Biochemist: The target is a VapC toxin family PIN domain ribonuclease: MRLFIDTTAFVALEDEDDKEHKAALDYREKIRQGKTPFRALYTSNYILDEVFTLLRLKLSHRATLAFEENIKRSKILRILRVTPEIENVAWNIFKKYSDKDFSFTDCTSFALMEQEAISTAFTFDKHFQQYGFQTVP

The starting antibody Fv, numbered sequentially along each chain, is: VH: EVQLQESGAELMKPGASVKISCKATGYTFTDYIMEWIKQRPGHSLEWIGEIYPLSGNTYYNEKVKGKVTFTADASSNTAYMQLSSLTSEDSAVYYCARFVPIIDYWGQGTTLTVSS VL: DIELTQSPATLSVTPGDSVSLSCRASQSVVDELHWYQQKSHESPRLLIKYASTLVSGIPSRFSGSGSGTDFTLSINSVETEDFGVYFCQQDLVEPSTFGGGTKLDIK

Predicted starting complex, target first:
Amino acid sequence: MRLFIDTTAFVALEDEDDKEHKAALDYREKIRQGKTPFRALYTSNYILDEVFTLLRLKLSHRATLAFEENIKRSKILRILRVTPEIENVAWNIFKKYSDKDFSFTDCTSFALMEQEAISTAFTFDKHFQQYGFQTVP
Amino acid sequence: EVQLQESGAELMKPGASVKISCKATGYTFTDYIMEWIKQRPGHSLEWIGEIYPLSGNTYYNEKVKGKVTFTADASSNTAYMQLSSLTSEDSAVYYCARFVPIIDYWGQGTTLTVSS
Amino acid sequence: DIELTQSPATLSVTPGDSVSLSCRASQSVVDELHWYQQKSHESPRLLIKYASTLVSGIPSRFSGSGSGTDFTLSINSVETEDFGVYFCQQDLVEPSTFGGGTKLDIK
Repeated sequence: MRLFIDTTAFVALEDEDDKEHKAALDYREKIRQGKTPFRALYTSNYILDEVFTLLRLKLSHRATLAFEENIKRSKILRILRVTPEIENVAWNIFKKYSDKDFSFTDCTSFALMEQEAISTAFTFDKHFQQYGFQTVP
Repeated sequence: EVQLQESGAELMKPGASVKISCKATGYTFTDYIMEWIKQRPGHSLEWIGEIYPLSGNTYYNEKVKGKVTFTADASSNTAYMQLSSLTSEDSAVYYCARFVPIIDYWGQGTTLTVSS
Repeated sequence: DIELTQSPATLSVTPGDSVSLSCRASQSVVDELHWYQQKSHESPRLLIKYASTLVSGIPSRFSGSGSGTDFTLSINSVETEDFGVYFCQQDLVEPSTFGGGTKLDIK
């Protein structure tokens, strides 16, 4: 099975002071041990842009560079490209859900997950459930 | 350099059991899933299943359930596949392969011949 | 199980020719389709991942295209080292499955 990793999960893993840090680390270890159905991990270039920005602001330039190096070396993480076509779909989602606090980045994630047939996100953000995806931990 | 070194060719009688080994070098053995693939002459490649070396957790193709058992020994960086109750249909080349959501490195293959 | 049908079964060409190998899936695999080369008496080697992404170290004469159910591996100007069998694999739906292969022979 495949798992989409959201900004909040990456930040929780990298920031020791994040309130979800322990939960994020524990779930990553379960994945590594094969105690979850997820054997392939996905994210997007828009998610990584958000993570780089947040880590630079909340932690440090050094922590952001270390994160990028880990992502670049990861063989189990596939980085999906938000194309102009995905941006159009995401914009339609953004317009449709005027009563939700979905960011445009959230909407690009929803569009990518639908395109790739990914039903579950690693996230601490309620928006994924609100849109209709399963979430972990 | 990533290498997957499999054990040597096996000649077996029907009804016997055999254990094929796959030694990994050049990477952290427990970081990646190990896949097992069967190739019979004149047939396609067939996914047998996989093992998580860190935990020993295994997943099998339903078609081989009860035929195969995977194990791993992290101290020797070696994965094992045991086949039981051998028949002529088990005659094939067996590959171990490293999974990084895609198989990127294959062992050299172990030829198993089952004959009377 | 998802069936992958490769065609042609055999393709005989002269070095320098350009060729296209087909893989057709029984249902959509999105882009979770990978291509391998297997030379005689060797194990398979990954060439193309996710339908169209060339693996580092693989010559640029190889390319992949397609999505959904129809996929193509192209070799521009075949070299003598390219002869062998080419397999497609899907890993979207368990169990992972392979095509029957296309043998690329010297004419």

Where does it sit?

Structural biologist: On a largely basic patch. The heavy chain covers target Arg32 through Gly34, Arg39, Lys75 and Ile76, while the light chain meets Arg2, Arg39, Tyr42, Arg78 and Glu116. All structures and binding effects here are computed, not measured.

Biochemist: Light Val93→Phe, in CDR-L3: good idea or bad idea for binding?

Structural biologist: Bad idea; predicted binding drops. Neither side chain touches the target consistently, so the contacts don't explain the loss.

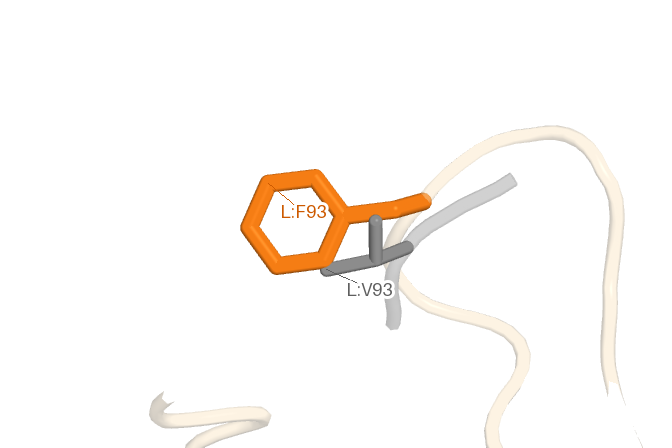
Light Val93→Phe, with no target residue near enough to draw; close-ups show old side chains gray, new ones orange and target residues blue. These views use one predicted model apiece and draw its polar contacts as dashes; some don't hold up in repeat predictions, and the text doesn't count them.

Biochemist: Does heavy Asp104→Tyr, in CDR-H3, strengthen the hold on the target?

Structural biologist: No, predicted binding gets far weaker, with no reliable binding arrangement. The aspartate only grazes target Lys75, but its charge may suit that neighborhood or support the loop.

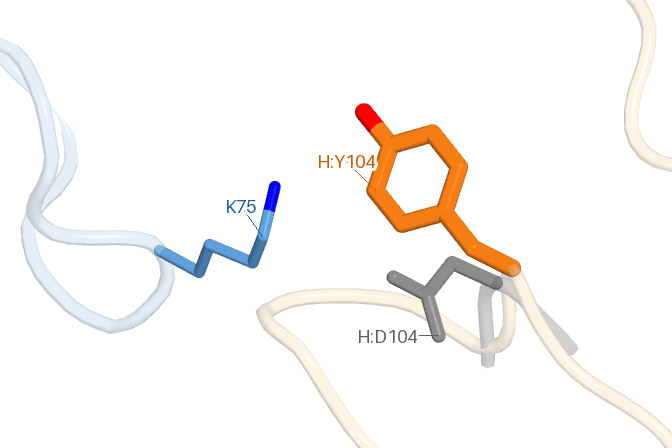
Heavy Asp104→Tyr, overlaid on the earlier pose, with target Lys75.

Biochemist: With heavy Phe99→Tyr, heavy Pro101→Val and light Glu32→Lys, is it a worse binder than the best design so far?

Structural biologist: Yes, it is predicted to bind far worse, and its placement is uncertain. In CDR-H3, Phe99 lay against target Arg39, and Pro101 against Ala40 and Ile76. In CDR-L1, Glu32 formed salt bridges with target Arg2 and Arg78 and a hydrogen bond with Tyr42. Lysine could repel those arginines, but the three edits can't be separated.

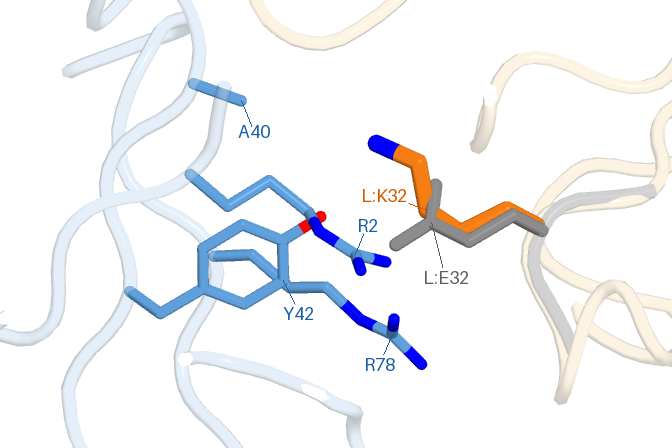
Light Glu32→Lys, overlaid on the earlier pose, with target Arg2, Ala40, Tyr42 and Arg78.

Biochemist: Can you tell me whether light Glu32→Asp improves or worsens binding?

Structural biologist: It improves predicted binding, making this the best design so far. The shorter acid nestles against target Arg2 and keeps that salt bridge, but gives up Arg78 and Tyr42. Heavy Leu54 also loses touch with target Gln33. Closer packing on Arg2 may help, though the contacts don't fully explain the gain.

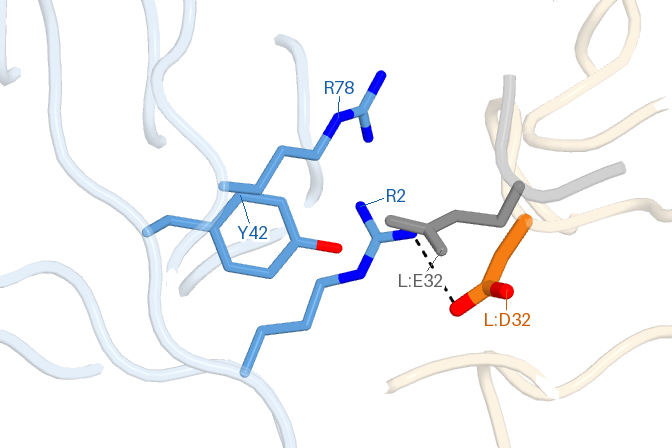
Light Glu32→Asp with target Arg2, Tyr42 and Arg78.

Biochemist: Is heavy Val100→Gln, in CDR-H3, a good or bad idea?

Structural biologist: A bad one; predicted binding falls sharply, and no dependable pose emerges. Valine rested against target Lys75, whose long hydrocarbon stem may suit a compact, nonpolar partner better than a flexible amide.

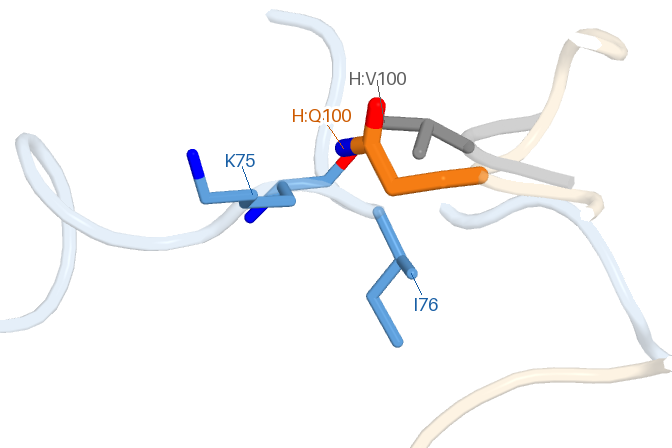
Heavy Val100→Gln with target Lys75 and Ile76.

Biochemist: Does heavy Asn57→Leu, in CDR-H2, tighten the grip?

Structural biologist: Yes, it strengthens predicted binding, so we carry it forward. Asparagine's hydrogen bond to the target Gly34 backbone gives way to leucine packing against Lys35, and heavy Leu54 regains target Gln33. Nonpolar contact along this loop seems worth more than that bond.

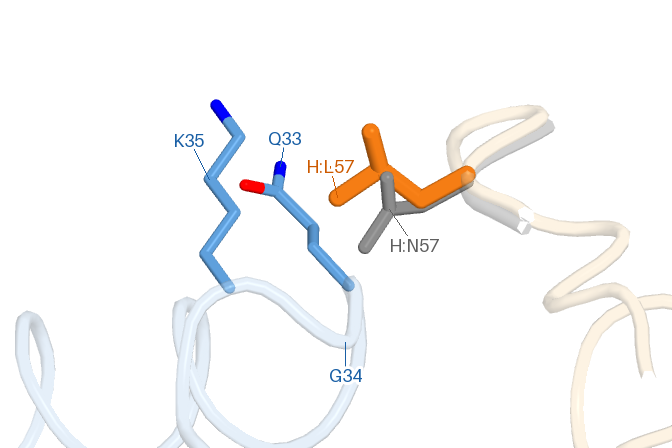
Heavy Asn57→Leu with target Gln33, Gly34 and Lys35.

Biochemist: Is the candidate with light Asp32→Tyr worse than the best design so far?

Structural biologist: Yes, far worse in the prediction. The binder shifts, and the tyrosine hydrogen-bonds to target Arg32 and leans on Ile76 instead of pairing with Arg2. Light Val30 leaves target Glu116, while light Asp31 and Asp91 lose salt bridges to Arg2 and Arg39, respectively. The ring apparently doesn't fit the old arrangement in this design.

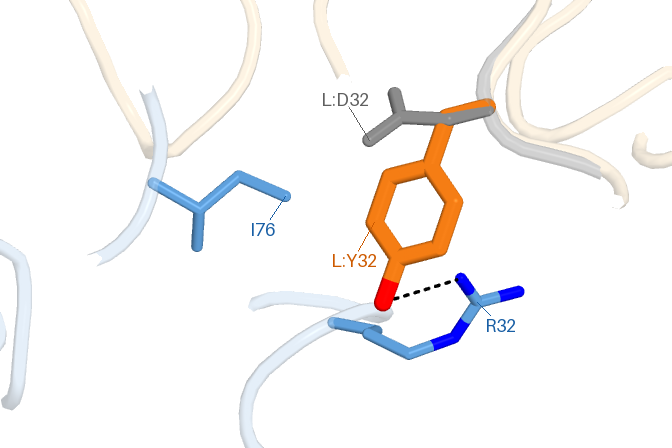
Light Asp32→Tyr, with the old binder overlaid on the new pose, beside target Arg32 and Ile76.

Biochemist: Do heavy Glu50→Leu, heavy Phe99→Gly and light Asp32→Tyr together improve or worsen binding?

Structural biologist: They improve predicted binding, and all three join the best design so far. Light Tyr32 now lies against target Arg2, Tyr42 and Glu116, hydrogen-bonding to Glu116's side chain and backbone. Light Leu92 gains a backbone hydrogen bond to target Arg2.

Target Arg39 changes partners. Heavy Leu50, in CDR-H2, still touches it without the glutamate's salt bridge, and heavy Gly99 makes no lasting contact. Heavy Glu35 loses its bridge too, but light Glu94 forms one and heavy Tyr52 packs in. Heavy Pro101 leaves target Ile76, and heavy Arg98 no longer sits near the like-charged Lys75.

Since the tyrosine alone fared badly, the heavy edits may let the binder settle so that the ring fits, but their separate contributions are unknown.

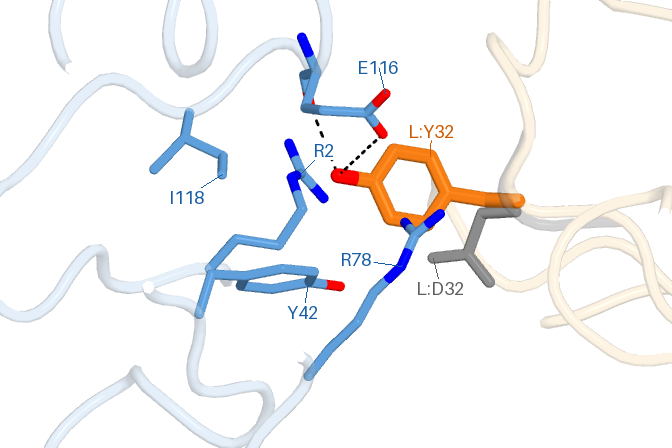
Light Asp32→Tyr with target Arg2, Tyr42, Arg78, Glu116 and Ile118.

Biochemist: What about light Val30→Asp, in CDR-L1: good idea or bad?

Structural biologist: Bad; expected binding drops steeply, leaving no trustworthy pose. Valine sat against target Glu116, which already has light Asp31 nearby. Another acid probably adds repulsion.

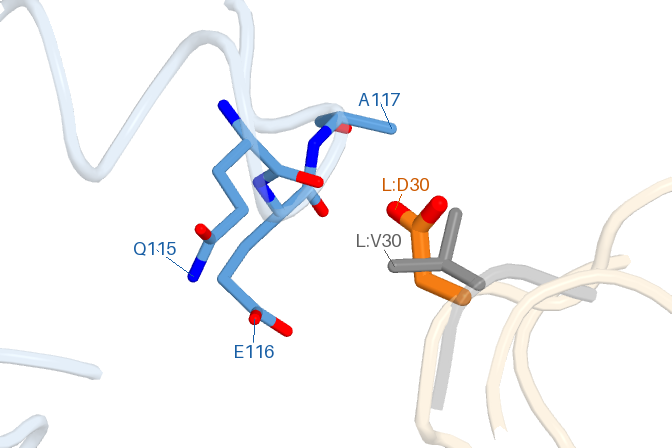
Light Val30→Asp, overlaid on the earlier pose, with target Gln115, Glu116 and Ala117.

Biochemist: Does heavy Leu57→Tyr strengthen binding?

Structural biologist: No, predicted binding weakens. Both residues touch target Gly34 and Lys35, but across the interface light Tyr32 loses its packing and a hydrogen bond with target Glu116. The larger ring may tilt the binder.

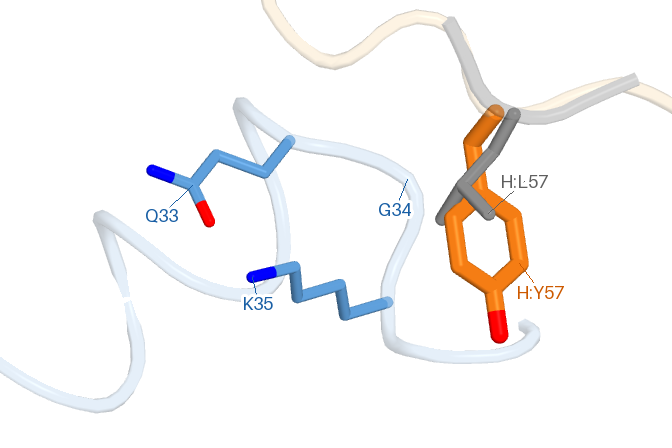
Heavy Leu57→Tyr with target Gln33, Gly34 and Lys35.

Biochemist: Does heavy Leu54→Phe, in CDR-H2, leave a worse binder than the best design so far?

Structural biologist: Yes, it is predicted to bind far worse. Phenylalanine still meets target Arg32 and Gln33 at the helix end, but light Tyr32 stops packing against Glu116 and light Leu92 loses its backbone bond to Arg2. Again, extra bulk here seems to disturb the light chain's contacts.

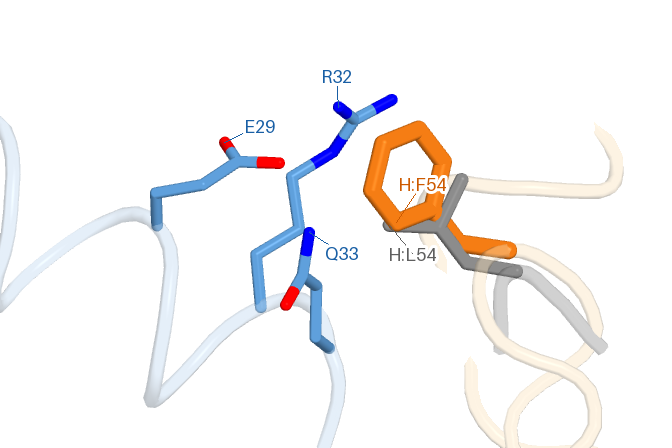
Heavy Leu54→Phe with target Glu29, Arg32 and Gln33.

Biochemist: Can you tell me whether heavy Tyr59→Val, heavy Val100→Ile and light Tyr32→Leu improve or worsen binding?

Structural biologist: Together they greatly worsen predicted binding, and the pose is unresolved. Heavy Tyr59, in CDR-H2, hydrogen-bonded to the target Gly34 backbone and packed against Arg39; light Tyr32 bonded to Glu116. Neither replacement has a hydroxyl for such bonds, while isoleucine adds bulk beside target Lys75. No single edit can be blamed.

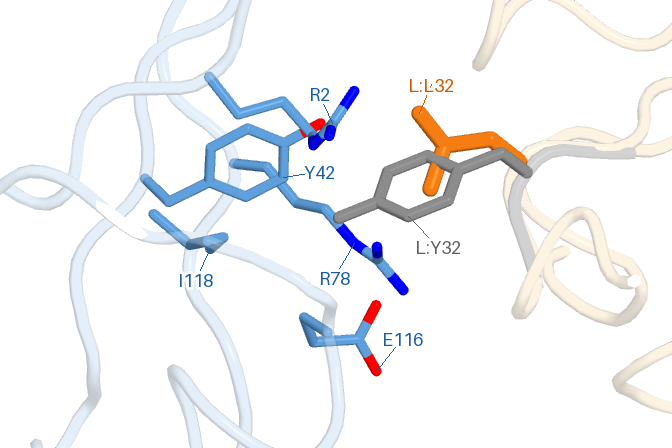
Light Tyr32→Leu, overlaid on the earlier pose, with target Arg2, Tyr42, Arg78, Glu116 and Ile118.

Biochemist: Heavy Leu54→Ile: good idea or bad idea?

Structural biologist: Neither, really. Predicted binding holds about steady, and leucine stays. Isoleucine covers the same target residues, Arg32 and Gln33, suggesting that size matters more here than branching.

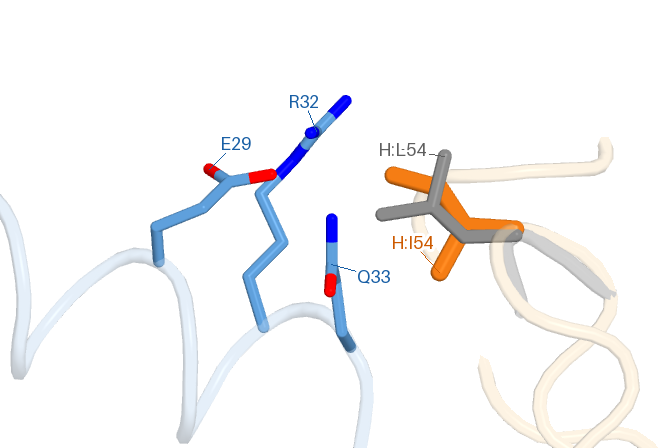
Heavy Leu54→Ile with target Glu29, Arg32 and Gln33.

Biochemist: Does heavy Tyr32→Leu, in CDR-H1, strengthen the hold?

Structural biologist: No, computed binding gets much weaker. The ring lay against target Lys75 and Ile76, whereas leucine finds no stable partner. The binder moves, separating heavy Tyr52 from target Arg39 and heavy Leu57 from Gly34. The ring's reach probably helps position the heavy chain.

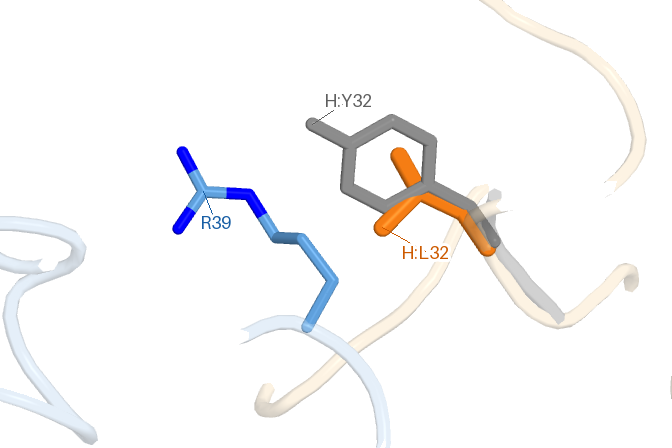
Heavy Tyr32→Leu, with the old binder overlaid on the new pose, and target Arg39.

Biochemist: With heavy Tyr52→His, light Asp31→Ser and light Leu92→Ile, is it worse than the best design so far?

Structural biologist: Yes, far worse by prediction, with no convincing placement. Heavy Tyr52, in CDR-H2, covered target Gln33, Gly34 and Arg39. Light Asp31, in CDR-L1, paired with target Arg78, and light Leu92, in CDR-L3, packed against and hydrogen-bonded to Arg2. A smaller ring, a lost charge or altered branching could each contribute.

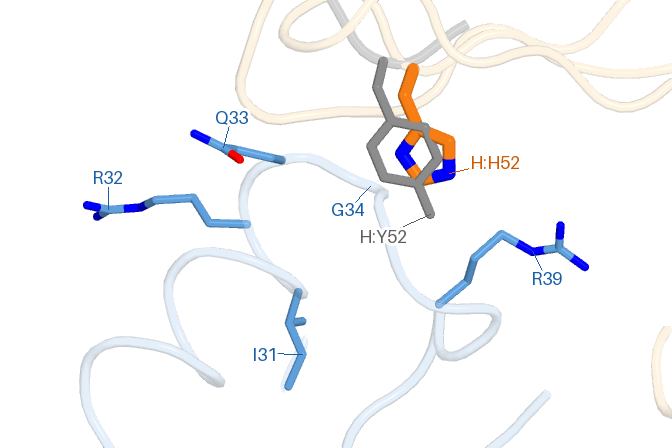
Heavy Tyr52→His, overlaid on the earlier pose, with target Ile31, Arg32, Gln33, Gly34 and Arg39.

Biochemist: Which design comes out best overall?

Structural biologist: The one carrying heavy Glu50→Leu, Asn57→Leu and Phe99→Gly, plus light Glu32→Tyr by way of aspartate. It is predicted to bind far better than the start, with a confidently modelled interface.

Its sequence is: VH: EVQLQESGAELMKPGASVKISCKATGYTFTDYIMEWIKQRPGHSLEWIGLIYPLSGLTYYNEKVKGKVTFTADASSNTAYMQLSSLTSEDSAVYYCARGVPIIDYWGQGTTLTVSS VL: DIELTQSPATLSVTPGDSVSLSCRASQSVVDYLHWYQQKSHESPRLLIKYASTLVSGIPSRFSGSGSGTDFTLSINSVETEDFGVYFCQQDLVEPSTFGGGTKLDIK

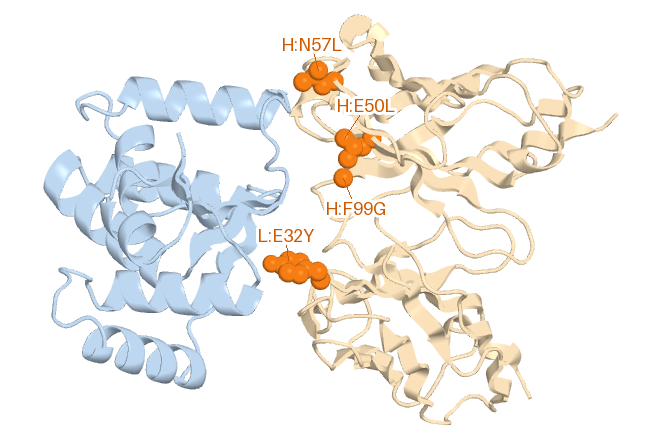
The final complex, target pale blue and binder pale orange, with side chains that differ from the start as orange spheres.

Biochemist: So what does this target want from a binder?

Structural biologist: The predictions favor medium aliphatic residues along target Arg32 through Lys35: leucine or isoleucine at heavy 54 and leucine at heavy 57. Target Lys75 suits heavy Tyr32 and Val100, with heavy Asp104 retained. Light Tyr32 is favored at target Arg2, Tyr42 and Glu116, but only as seen alongside heavy Leu50 and Gly99.

The best model also surrounds target Arg39 with heavy Leu50, Tyr52, Tyr59 and Pro101, and pairs heavy Asp31, light Asp31 and light Glu94 with target Arg32, Arg78 and Arg39, respectively. Those roles weren't tested singly.

The predictions argue against aromatic bulk at heavy 54, heavy 57 or light 93, glutamine at heavy 100, leucine at heavy 32, and an acid at light 30 facing target Glu116. Basic as this surface is, they favor well-fitted packing with selected salt bridges.